Student: The target is ubiquitin-related modifier 1 from leotiomyceta, with this sequence: MAEATAEKETPLVSITVEFSGGLEMLFSDQRQHKLVIPAHDKDSKPVTIAYLIDYLCQHVMKDSRKELFVLDNHIRPGILVLINDADWELEGEESYEVQSGDNILFVSTLHGG

The starting minibinder is: GLSPEEREELNRQLRGVFNMVIDRYKGKFTAEEVRQLREAANAENPTLEGFHRVLVAAQRAARARAAQ

All structures and binding effects here are predictions, as none of these binders has been made or tested. What does Arg24→His do to the binder?

Tutor: The mutant ranks worse than the start. Binder Arg24, in helix 1, forms a salt bridge with target Glu18 and lies against Leu105, though it is also near the target's positive Arg31. Histidine yields no reliable model of the complex, so its contacts are unknown. It may be too short and too weakly charged to replace arginine.

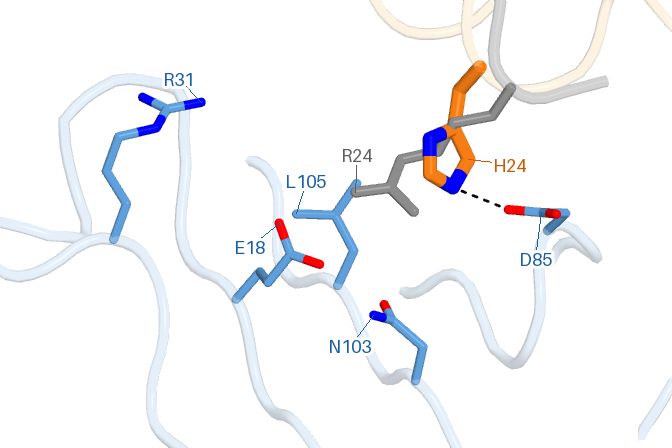
Arg24→His, with the old side chain in gray, the new one in orange, and target Glu18, Arg31, Asp85, Asn103 and Leu105 in blue. Here and below, any dashes link polar atoms that lie close in one sampled model; the text follows the consensus of the predictions, so the two can differ.

Student: What about Leu10→Trp?

Tutor: It ranks about the same, so the start remains the best design so far. Binder Leu10 only grazes target Leu110, whereas tryptophan rests against both Leu110 and His111. Binder Gln13 also gains a hydrogen bond to target His111, yet these additions bring no clear benefit.

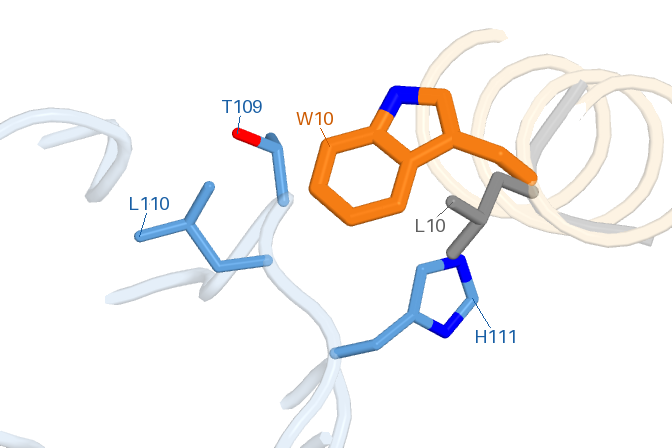
Leu10→Trp near target Thr109, Leu110 and His111, with the old binder overlaid on the new pose.

Student: And Gln59→Tyr, in helix 3?

Tutor: Predicted affinity decreases. Binder Gln59 hydrogen-bonds to the target backbone at Asp85 and Asp87. Tyrosine still lies along this loop and keeps the bond to Asp85, but loses the one to Asp87, while binder Leu48 loses touch with target Thr109. Glutamine's amide, with its separate donor and acceptor, probably matches this backbone better.

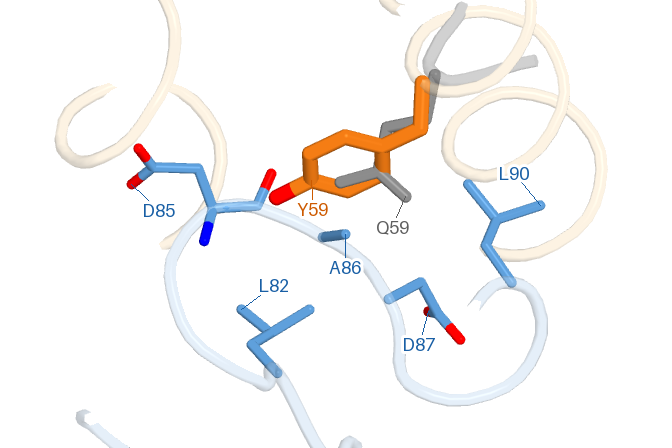
Gln59→Tyr beside target Leu82, Asp85, Ala86, Asp87 and Leu90.

Student: How does Gln13→Phe + Lys28→Gln fare?

Tutor: It ranks far better and becomes the best design so far. Binder Gln13 has no stable contact, but phenylalanine settles against target Gly21, Thr109, Leu110 and His111. At binder position 28, a salt bridge with target Asp85 gives way to a hydrogen bond to that residue's backbone. Elsewhere, binder Glu9 gains a hydrogen bond to target His111, and binder Val21 parts from target Leu82. Covering the target's loops with an aromatic ring is a plausible source of the gain, but the changes come together, so neither can take the credit alone.

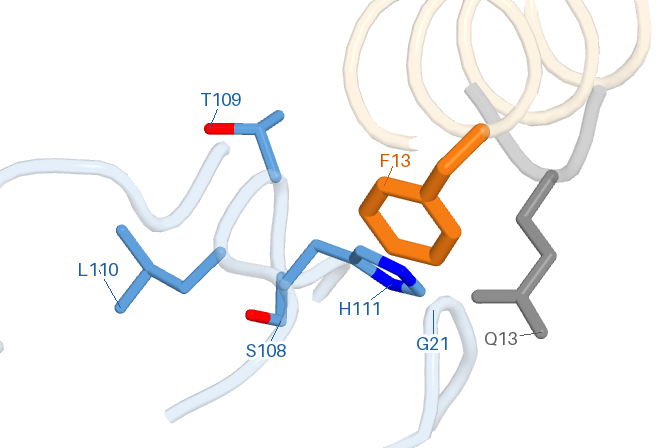
Gln13→Phe among target Gly21, Ser108, Thr109, Leu110 and His111.

Student: With that pair carried forward, what does Arg24→Met do?

Tutor: This mutant ranks lower. Methionine preserves the contact with target Leu105 but gives up arginine's salt bridge to Glu18 and its hydrogen bond to Asn103. That suggests the site needs arginine's charged tip as well as its hydrocarbon stem, which also fits the histidine result.

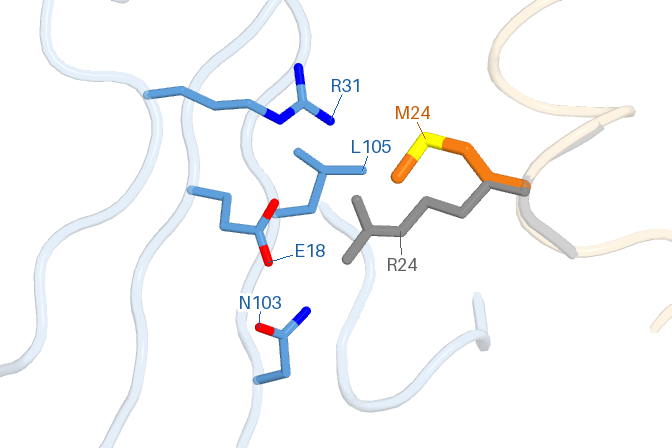
Arg24→Met with target Glu18, Arg31, Asn103 and Leu105.

Student: What happens with Tyr25→Phe + Gln59→Leu?

Tutor: The pair is predicted to be damaging. Without its hydroxyl, binder residue 25 stays against target Leu82 and Asp85 but loses a hydrogen bond to the Asn84 backbone, along with contact with Leu105. Binder Leu59 touches target Ala86 and Asp87 but cannot make glutamine's hydrogen bonds. Lost backbone bonding may explain the drop, though each change's share is unknown.

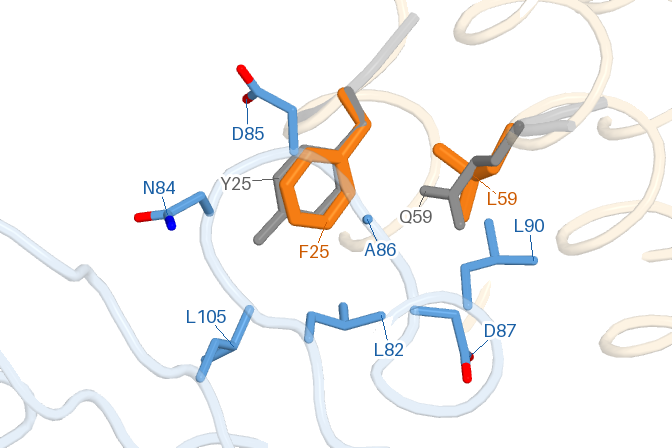
Tyr25→Phe + Gln59→Leu near target Leu82, Asn84, Asp85, Ala86, Asp87, Leu90 and Leu105.

Student: How about Phe18→Val?

Tutor: Predicted affinity decreases sharply. Binder Phe18 leans on target Thr109, while valine finds no lasting partner. The binder shifts: its Phe51 and His52 meet target Leu80, and its Glu9 and Phe13 leave target His111. The large ring probably helps seat helix 1 as a whole.

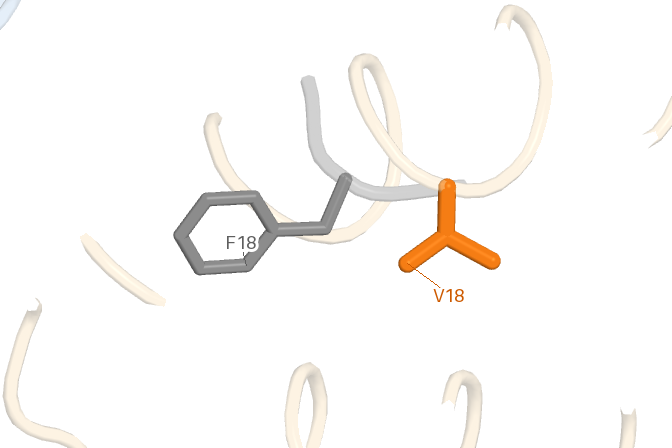
Phe18→Val, with the old binder overlaid on the new pose and no target residue near enough to draw.

Student: What does Gln59→Val give?

Tutor: It ranks far worse. The mutant cannot be placed on the target with confidence, so there are no new contacts to compare. Valine's short, nonpolar side chain cannot bond to the backbone of target Asp85 and Asp87. Together with the tyrosine and leucine mutants, this points to a need for glutamine's amide.

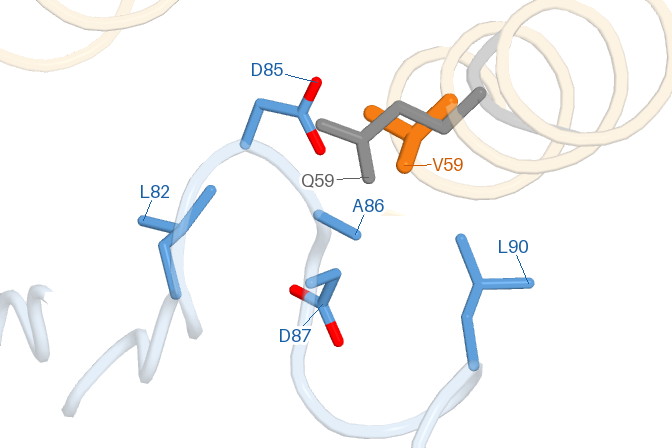
Gln59→Val overlaid on the earlier design's pose, with target Leu82, Asp85, Ala86, Asp87 and Leu90.

Student: And Val56→Ile?

Tutor: The change is predicted to be tolerated, but ranks about level and is not kept. Binder Val56 sits against target Asp87 and Glu89, and the larger isoleucine also reaches Leu90. Meanwhile binder Glu9 loses its hold on target His111, so the gain and loss may cancel.

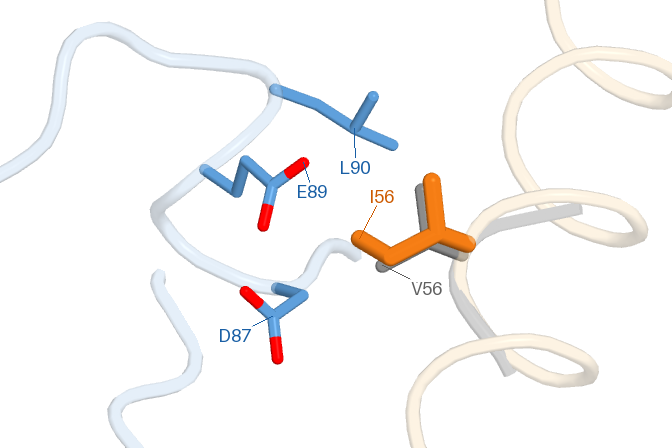
Val56→Ile next to target Asp87, Glu89 and Leu90.

Student: What about the same substitution in helix 1, Val17→Ile?

Tutor: Predicted affinity is essentially unchanged, and valine stays. Binder Val17 only skims target Gly21, Val107, Ser108 and Thr109. Isoleucine makes fuller contact with Gly21 and Val107, so there seems to be room for an extra methyl group but little reward for it.

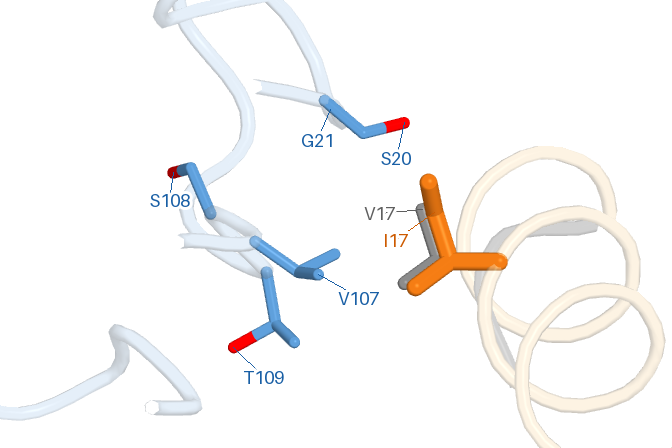
Val17→Ile facing target Ser20, Gly21, Val107, Ser108 and Thr109.

Student: How does Arg63→Trp come out?

Tutor: It ranks much lower. Binder Arg63 engages a target helix, hydrogen-bonding to the Leu90 backbone and pairing with the negative Glu91. The tryptophan mutant has no dependable bound arrangement to inspect. A rigid, neutral ring presumably cannot stand in for a flexible, positive side chain at this acidic spot.

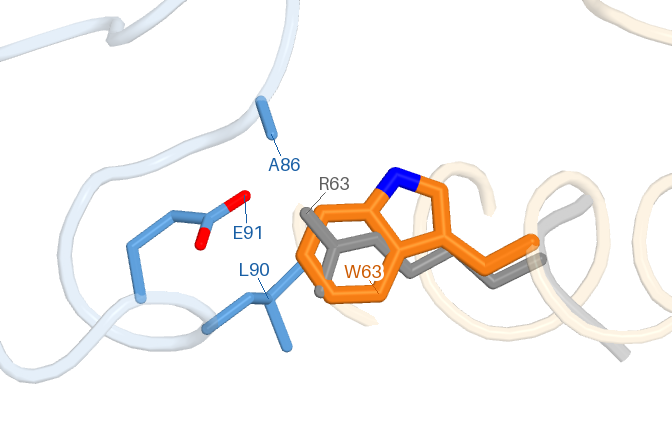
Arg63→Trp near target Ala86, Leu90 and Glu91.

Student: What is the effect of Leu48→Tyr?

Tutor: Predicted affinity increases, making this the best design so far. Just before the change, binder Leu48 touches target Gly78 and Leu80. Tyrosine keeps both and extends to Thr109. Along helix 3, binder Phe51 and His52 now meet target Leu80, and binder Val56 meets target Leu90, although binder Glu9 loses its hydrogen bond to target His111. The benefit may come from reaching Thr109, from a closer fit of the helix, or from both.

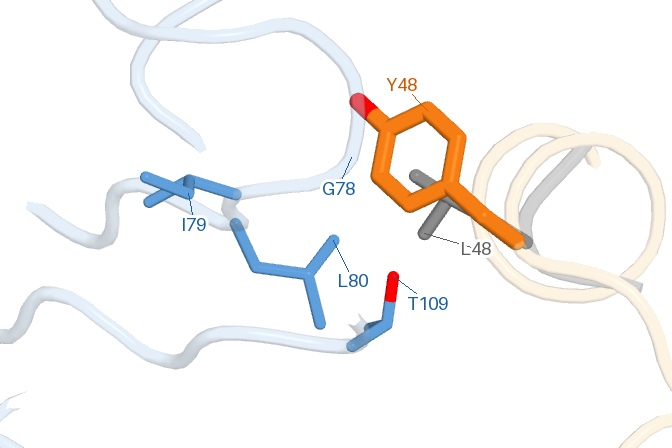
Leu48→Tyr beside target Gly78, Ile79, Leu80 and Thr109.

Student: Starting from that design, what does Tyr48→Thr do?

Tutor: It ranks about the same, so tyrosine is retained. Threonine gives up target Gly78 and Leu80 but still touches Thr109 and adds a hydrogen bond to it. A small polar residue can apparently make up for the surface that the ring covers.

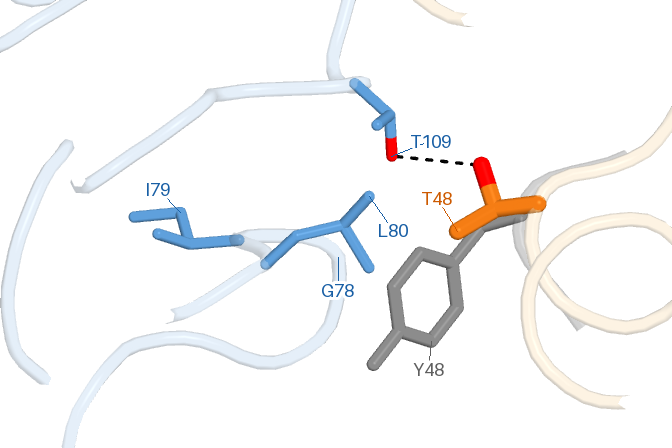
Tyr48→Thr with target Gly78, Ile79, Leu80 and Thr109.

Student: And Phe13→Tyr?

Tutor: That mutant ranks worse. The ring still lies against target Gly21, Thr109 and His111, and the new hydroxyl bonds to the backbone of Gly21 and Ser108. The contacts therefore do not explain the decline. Possibly, stripping water from the hydroxyl costs more than those bonds return.

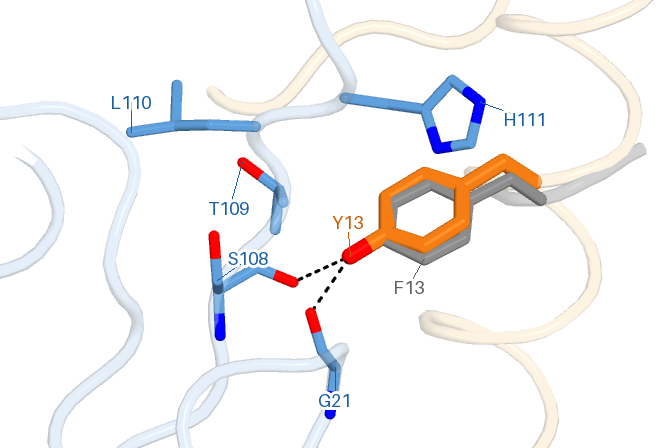
Phe13→Tyr among target Gly21, Ser108, Thr109, Leu110 and His111.

Student: How does Tyr48→Phe compare?

Tutor: Predicted affinity holds about steady, and the design keeps Tyr48. Phenylalanine covers target Gly78, Leu80 and Thr109 as tyrosine does, and also touches Ile79. The hydroxyl appears dispensable when a ring occupies this position.

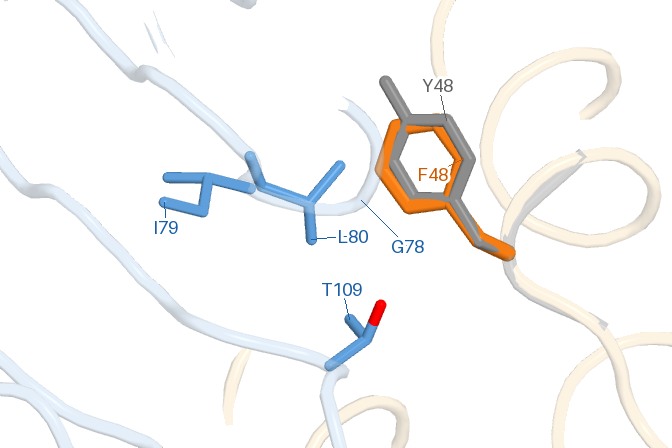
Tyr48→Phe near target Gly78, Ile79, Leu80 and Thr109.

Student: What happens with Tyr25→Leu?

Tutor: The change is predicted to be advantageous, and the mutant becomes the best design so far. Leucine stays against target Leu82 and Asp85 but no longer reaches Leu105, and binder Met20 loses contact with target Val107. Binder Arg24, however, gains a salt bridge with target Asp85. The smaller side chain may give its neighbor room to form that pair.

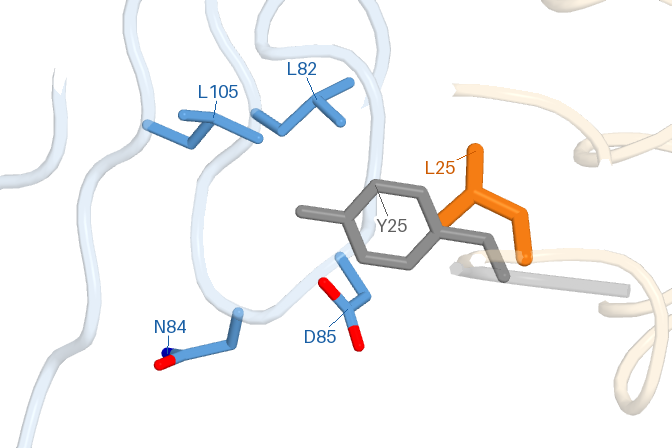
Tyr25→Leu beside target Leu82, Asn84, Asp85 and Leu105.

Student: With Leu25 in the binder, what about Tyr48→Thr + Arg60→Tyr?

Tutor: The ranking hardly moves, and neither change is adopted. Binder Thr48 again trades target Gly78 and Leu80 for a hydrogen bond to Thr109. Binder Tyr60 keeps arginine's contact with target Leu90 but loses the salt bridge to Glu89. Since threonine alone is neutral in the earlier design, that bridge is probably not essential, though the change at 60 is not isolated.

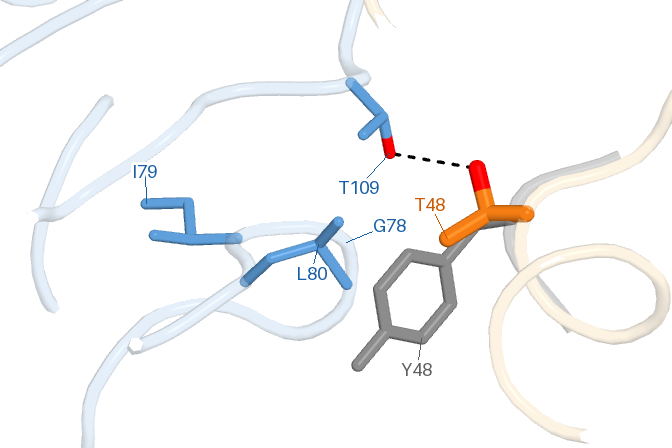
Tyr48→Thr facing target Gly78, Ile79, Leu80 and Thr109.

Student: Which design is best overall?

Tutor: It carries Gln13→Phe + Tyr25→Leu + Lys28→Gln + Leu48→Tyr. It ranks far better than the start, and its interface is predicted with confidence.

Its sequence is: GLSPEEREELNRFLRGVFNMVIDRLKGQFTAEEVRQLREAANAENPTYEGFHRVLVAAQRAARARAAQ

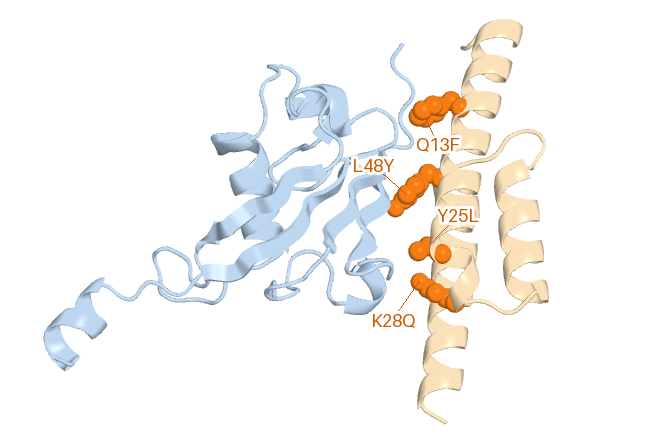
The whole final complex, with the target in pale blue, the binder in pale orange, and the side chains that differ from the start as orange spheres.

Student: So what does this target want from a binder?

Tutor: The predictions favor nonpolar coverage of the region around target Thr109 and Leu80, combined with well-placed polar groups for its acidic residues and loop backbone.

On binder helix 1, that means phenylalanine at 13 and 18, both against target Thr109, and arginine at 24 to reach target Glu18, Asp85 and Asn103. Leucine is preferred to tyrosine at binder position 25, over target Leu82. Binder Gln28 bonds to the backbone of target Asp85, though its separate value is unknown.

On helix 3, the predictions favor binder Gln59 for the backbone of target Asp85 and Asp87, and binder Arg63 for target Leu90 and Glu91. Binder position 48 is more permissive: tyrosine, phenylalanine and threonine rank alike, and all reach target Thr109.

The binder changes to avoid are shrinking Phe18, adding a hydroxyl to Phe13, replacing the amide of Gln59, and giving up arginine at 24 or 63. Extra bulk at 10, 17 or 56 adds contact without a clear rise in predicted affinity, so matching each side chain to the local chemistry appears to matter more than simply touching more of the target.